Reading the interface of a minibinder for a bacterial VOC domain-containing protein

The target sequence: MAIQIEQIHHVAYRCKDAKQTVEWYQKNLNMNFILAFAEDHVPSTKAFDPYMHLFLDAGNGNVLAFFELPTQPEMGRDENTPKWVQHIALRVKDRDALLEAKAHLEDNGIEVLGVTNHGIFHSIYFFDPNGHRLELTYDDPKSPEKIAMITEEMKHEMLEEWSKTKRAPHHTHFLHAEELDTTKA

The starting binder, 68 residues long: SAEEAEARRMEKELFDLGVDYLRAQRAGDEARARELLRRARALIDEYTRRFGRKPPSFVSPLERGLAR

Modelled complex:
């Protein structure tokens, strides 16, 4: 019998300040604050290491969580990973929802990159006050068959060729040439 | 090279044909699905003949349709 994963229960990141983080996500992304708990001692080590663990509703039963760790060294990032790599992507309903979100974020003074056309989905990118990169995205409504091809028929050959060469396979370059300007109505 | 550019063009054409075939199947459009399979047969044969190798793995839906 195989392991049965039903969903991502939550993902957890570090934040600089728990209250700032909750308020930012509520204001800018309309994410509900679910719960928080705090301890002065980490159960596994018994050491004095106060933390708060907070939980935000990320839709459809998914949770985005944070830890604040006030006695640990200042929050840093992986200096060996480019800033564009690690991010959290949240899905919105459609193009109208994405553009509404973009306008809302910009009205709140947040710099937003996009809209970026990835072929099978369309995205905007920005940063939270902790330096975490965020993406809002919607699936291209003309893409279900293209998505099926990519997910069912290409992934194994793509992975195998990458593993051998560390180069983009030549038969997939056309996927980027299909980008469209999504700012046109 | 010119030969590599042609292979990429045909690979894109095969990918697009596969997408169109899946759309025709989803819509229940049997006449269009058969037409797309005829085109796929010709293009797969031409690709194999011209380049001496199998098309990319994404042609599998077309090949399964042709096997019926």
């Amino acid at each position: 019998m195989a392991i049965q994963i039903e969903q991502i229960h939550h993902v957890a990141y570090r934040c600089k300040d728990a209250k700032q983080t909750v308020e930012w996500y509520q204001k800018n992304l309309n994410m509900n604050f679910i719960l928080a708990f705090a301890e002065d001692h980490v159960p596994s080590t018994k050491a004095f290491d106060p933390y708060m663990h907070l939980f935000l509703d990320a839709g459809n039963g998914n949770v985005l969580a944070f830890f604040e760790l006030p006695t640990q060294p200042e929050m840093g990032r992986d200096e060996n990973t480019p800033k564009w790599v690690q991010h959290i992507a949240l899905r919105v309903k459609d193009r109208d929802a994405l553009l509404e979100a973009k306008a809302h974020l910009e009205d709140n003074g947040i710099e937003v990159l996009g809209v970026t056309n990835h072929g099978i989905f369309h995205s905007i990118y920005f940063f939270d006050p902790n330096g975490h990169r965020l993406e809002l995205t919607y699936d291209d409504p003309k893409s279900p068959e293209k998505i099926a091809m990519i997910t069912e028929e290409m992934k194994h050959e793509m992975l195998e060729e990458w593993s051998k060469t560390k180069r983009a396979p030549h038969h997939t370059h056309f996927l980027h040439a299909e980008e469209l300007d999504t700012t046109k109505a | 090279s010119a030969e590599e550019a042609e292979a990429r063009r045909m690979e894109k054409e095969l990918f697009d044909l596969g997408v169109d075939y899946l759309r025709a199947q989803r819509a229940g459009d049997e006449a269009r699905a058969r037409e797309l399979l005829r085109r796929a047969r010709a293009l797969i044969d031409e690709y194999t003949r011209r380049f001496g190798r199998k098309p990319p793995s994404f042609v599998s839906p077309l090949e399964r349709g042709l096997a019926r």

The site lies near the target's C-terminus. It includes the hydrophobic Met149, Met154, Phe174 and Leu175, the acidic Glu145 and Glu153, and the loop histidines His170 and His171. The binder meets it mainly with its first and third helices.

All structures and binding effects here come from computation, not experiment. Each design is compared with the baseline, the best design up to that point.

The first design combines E11L in the binder's first helix with F58L in its third, and is computed to be strongly unfavorable. Glu11 rests against the target's His171, while Phe58 touches Met149, Met154, His171 and Phe174. The variant has no reliable pose. Leucine may be too small to replace the ring, but either change could be responsible.

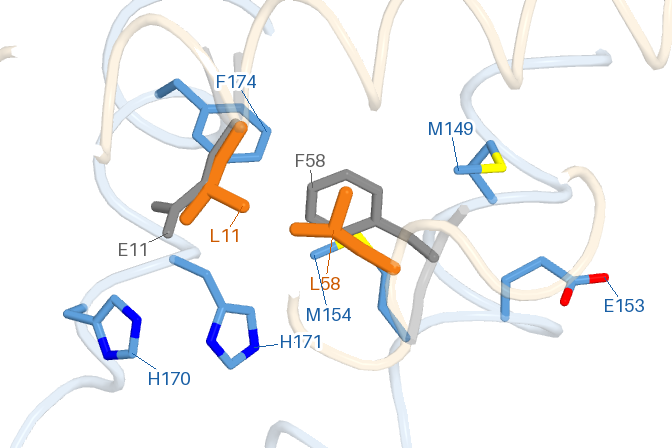
E11L and F58L near target Met149, Met154, His171 and Phe174, with old side chains in gray, new ones in orange and target residues in blue. These views use one predicted model apiece and draw its polar contacts as dashes; only those that persist from model to model count as bonds in the text.

F15E is computed to be very unfavorable. The binder's Phe15 lies against the target's Lys146, Met149, Met154, Phe174 and Leu175. With glutamate, no convincing complex forms in the model, plausibly because burying a charge among mostly oily side chains is costly.

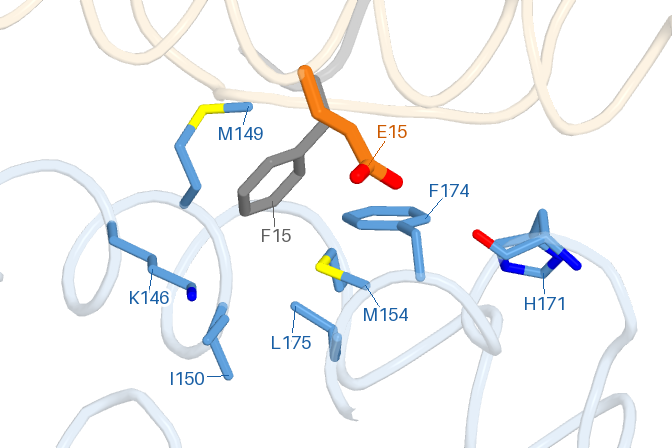
F15E laid onto the baseline pose, near target Met149, Met154, Phe174 and Leu175.

Pairing E11K with V19A gives a design computed to be unfavorable. The first change reverses a charge beside the target's His171, and the second trims a side chain that touches its Lys146. The pose becomes uncertain, and the two effects cannot be separated.

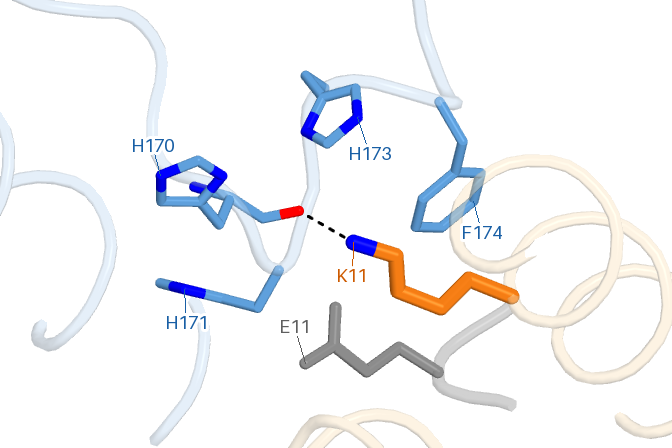
E11K near target His170, His171 and Phe174.

S60L, in the third helix, is also computed to be unfavorable. The binder's Ser60 only grazes the target's Glu153, and the variant cannot be placed with confidence. Leucine may be a poor neighbor for that acid, though so faint a contact explains little.

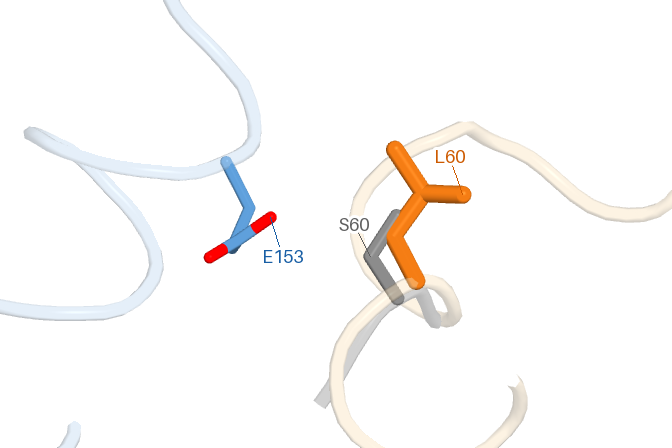
S60L beside target Glu153.

R8Y is computed to be favorable. In the first helix, Arg8 hardly reaches the target's His170 and His173. Tyrosine lies against both, as well as His171 and Phe174, and hydrogen-bonds to His173 and the His170 backbone. A ring with a polar tip seems well suited to this cluster of target rings. The binder's Glu11 also gains a hydrogen bond to His171, although its Ser57 loses bonds to Glu153 and Glu157. This design becomes the baseline.

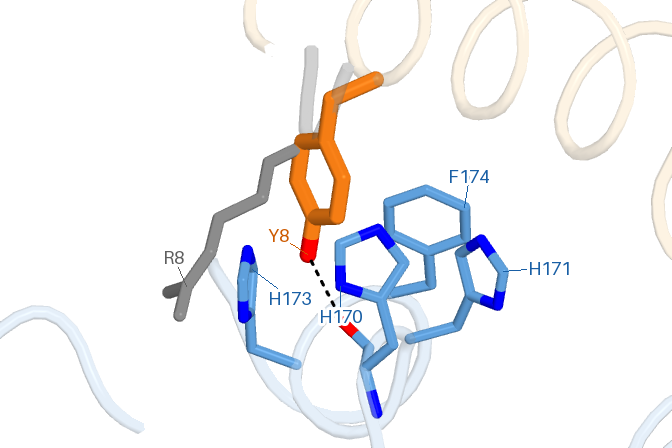
R8Y among target His170, His171, His173 and Phe174.

Together, F15S and F58Q are computed to be highly unfavorable. Both binder phenylalanines cover the target's Met149, Met154 and Phe174. Polar replacements probably strip away much of that hydrophobic contact, and no dependable pose remains.

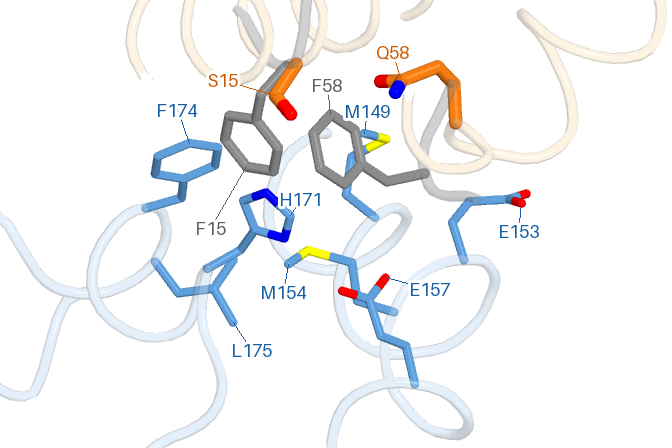
F15S and F58Q laid onto the baseline pose, near target Met149, Met154, Phe174 and Leu175.

For L22F, the computed effect is strongly unfavorable. The binder's Leu22 sits in the first helix against the target's Glu145 and Met149. Phenylalanine is hydrophobic too, yet the model cannot settle on a complex, which suggests limited room for a rigid ring.

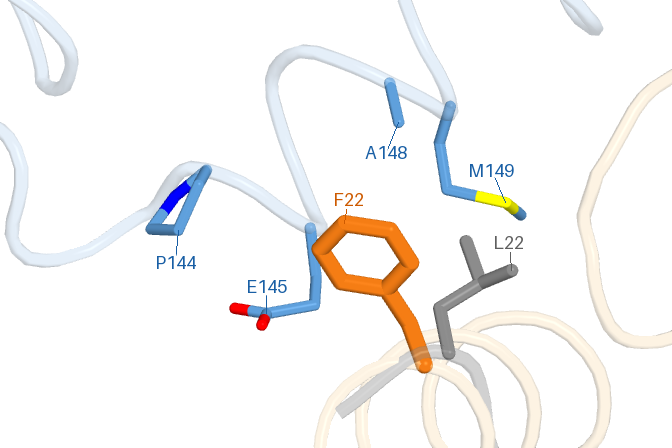
L22F laid onto the baseline pose, near target Glu145 and Met149.

The next design carries F15L and V19M and is computed to be very unfavorable. Phe15 loses the ring it sets against the target's Met149, Met154, Phe174 and Leu175, while Val19, now only brushing Glu145, Lys146 and Met149, grows longer. With no trustworthy pose, it seems that keeping both positions hydrophobic is not enough.

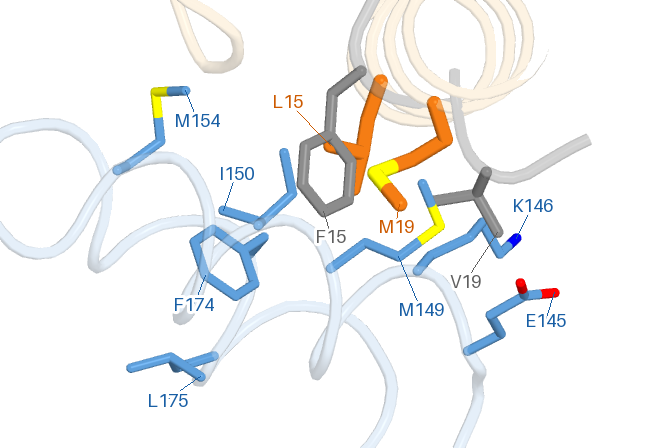
F15L and V19M near target Lys146, Met149, Phe174 and Leu175.

R64L is computed to be sharply unfavorable. The binder's Arg64, in the third helix, forms a salt bridge with the target's Glu153. Leucine cannot pair with that charge, which may be why the variant lacks a well-defined pose.

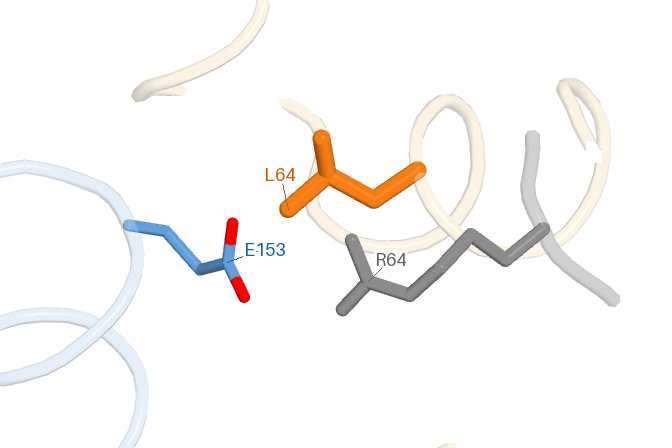
R64L laid onto the baseline pose, beside target Glu153.

With E11Y and R23N, the design is computed to be strongly unfavorable. Glu11 hydrogen-bonds to the target's His171 and touches Phe174, and Arg23, farther along the first helix, makes a salt bridge with Glu145. The variant has no clear placement. Both polar links are disturbed at once, so neither change can take the blame alone.

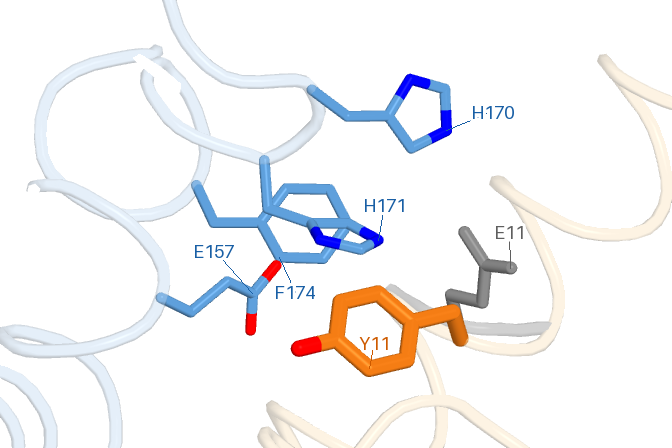
E11Y laid onto the baseline pose, near target His170, His171 and Phe174.

F58Y is computed to be unfavorable. The new ring still meets the target's Met149, Met154 and Phe174, but no longer His171. Elsewhere, the binder's Pro61 picks up Met149, while Tyr8 loses its contacts with His170 and Glu11 its hydrogen bond to His171. Accommodating the hydroxyl may shift the binder against the histidine loop.

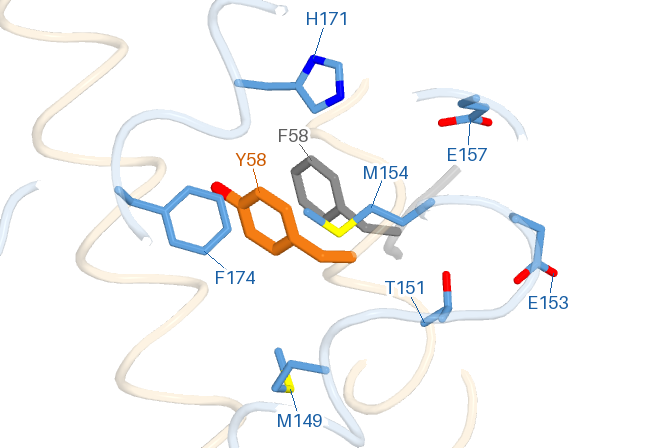
F58Y near target Met149, Met154, His171 and Phe174.

The combination of R23Y and P61K is computed to be strongly favorable. At position 23, the salt bridge to the target's Glu145 gives way to a ring lying against Lys142 and Glu145. In the third helix, Pro61 touched Glu153, whereas lysine reaches along Ala148, Met149 and Thr151 and hydrogen-bonds to the Ala148 backbone. Lysine's long, flexible chain may suit this surface, and removing proline may steady the helix.

The interface also rearranges. The binder's Glu11 gains a hydrogen bond to His170, Val19 reaches Lys142, and Phe15 trades Met154 for Ile150, while Glu11 and Phe58 lose packing against His171. The credit belongs to the two changes jointly, and both enter the baseline.

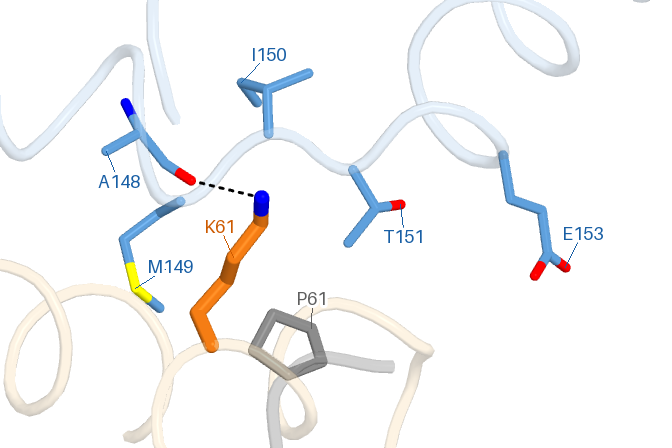
P61K near target Ala148, Met149 and Thr151.

Y8F is computed to be unfavorable. The binder's Tyr8 touches the target's His170 and Phe174 and hydrogen-bonds to His173, but phenylalanine keeps only the Phe174 contact. The hydroxyl therefore appears to help hold the ring against the histidines.

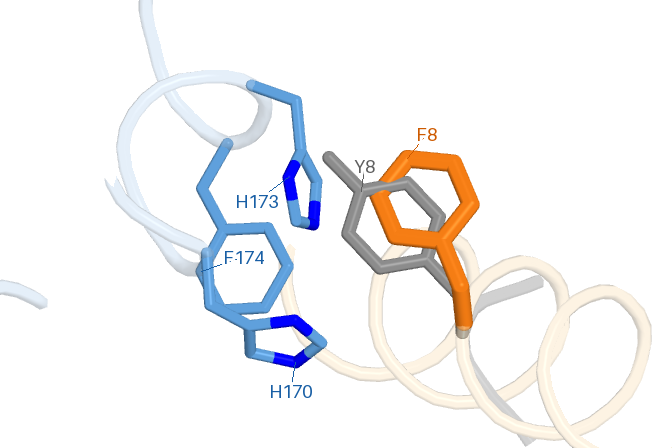
Y8F near target His170, His173 and Phe174.

The computed result for F15Y is highly unfavorable. The binder's Phe15 now nestles among the target's Met149, Ile150, Phe174 and Leu175, and adding a hydroxyl leaves no credible pose. The pocket probably lacks the space or the polar partner that this group needs.

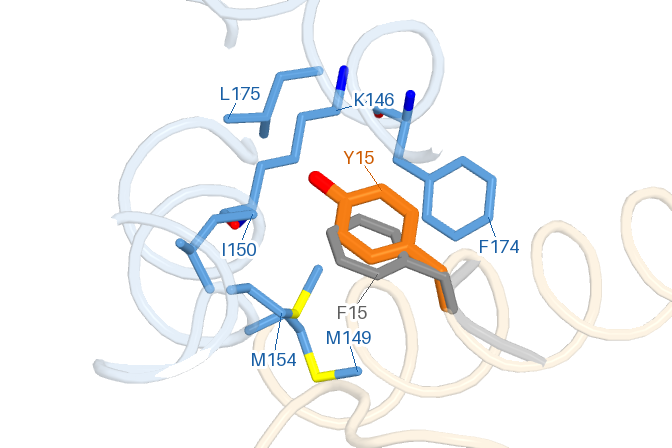
F15Y laid onto the baseline pose, among target Met149, Ile150, Phe174 and Leu175.

K12L is computed to be strongly unfavorable. The binder's Lys12 lies against the target's Phe174, and with leucine the pose is unresolved. Lysine may offer a useful combination of reach and charge beside the ring, but this one contact does not explain so large a loss.

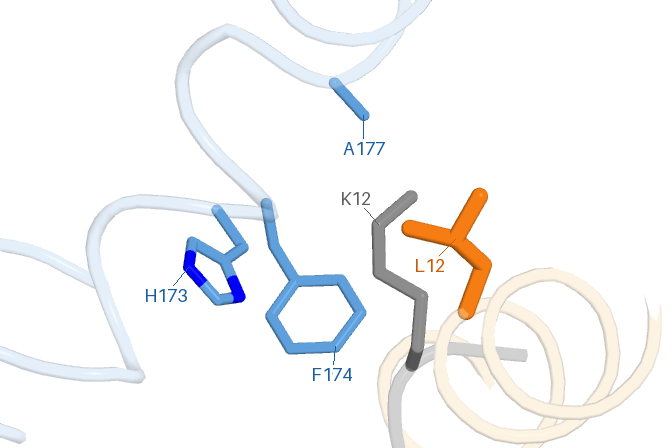
K12L near target His173 and Phe174.

F15L with Y23H is computed to be very unfavorable. Leucine takes the ring out of the target's hydrophobic pocket, and histidine offers less surface to Lys142 and Glu145. No reliable pose emerges. Both designs containing Leu15 fare badly, though each carries a second change.

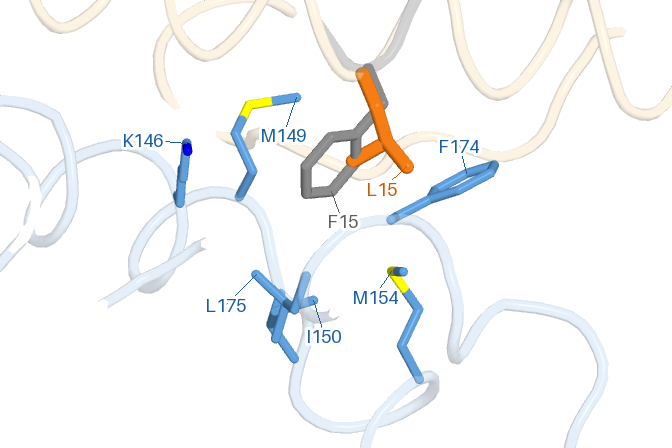
F15L laid onto the baseline pose, among target Met149, Ile150, Phe174 and Leu175.

The best design overall carries R8Y, R23Y and P61K. It is computed to be far more favorable than the start, and its interface is predicted with confidence.

Its sequence: SAEEAEAYRMEKELFDLGVDYLYAQRAGDEARARELLRRARALIDEYTRRFGRKPPSFVSKLERGLAR

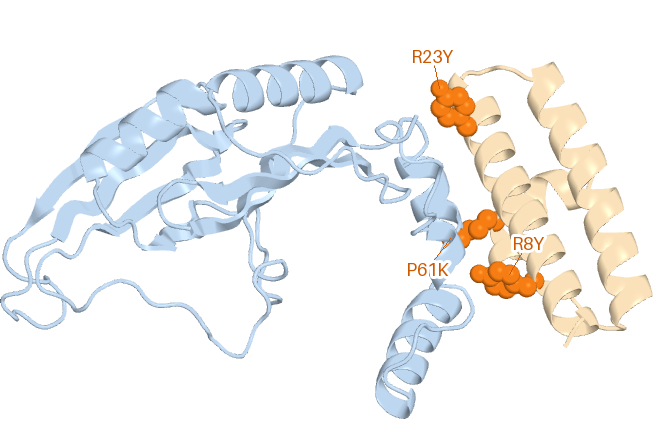
The final complex, with the target in pale blue, the binder in pale orange and the side chains changed from the start as orange spheres.

For this target, the predictions favor a hydrophobic center built on the binder's Phe15 and Phe58, covering the target's Met149 and Phe174 and their neighbors. Every design that alters either ring fares worse, even when it adds just a hydroxyl. Nearby, leucine is preferred to phenylalanine at binder position 22, and lysine to leucine at 12.

Around that center, the predictions favor side chains that combine packing with polar groups. The binder's Tyr8 and Glu11 hydrogen-bond to the target's histidines, and Tyr23 and Lys61, favored as a pair, reach Lys142 and Glu145 and the stretch around Ala148. The binder's Asp20 and Arg26 add modelled salt bridges to Lys142 and Glu145. The changes to avoid are polar groups in the center, extra bulk at position 22, and leucine in place of the polar residues at 12, 60 and 64.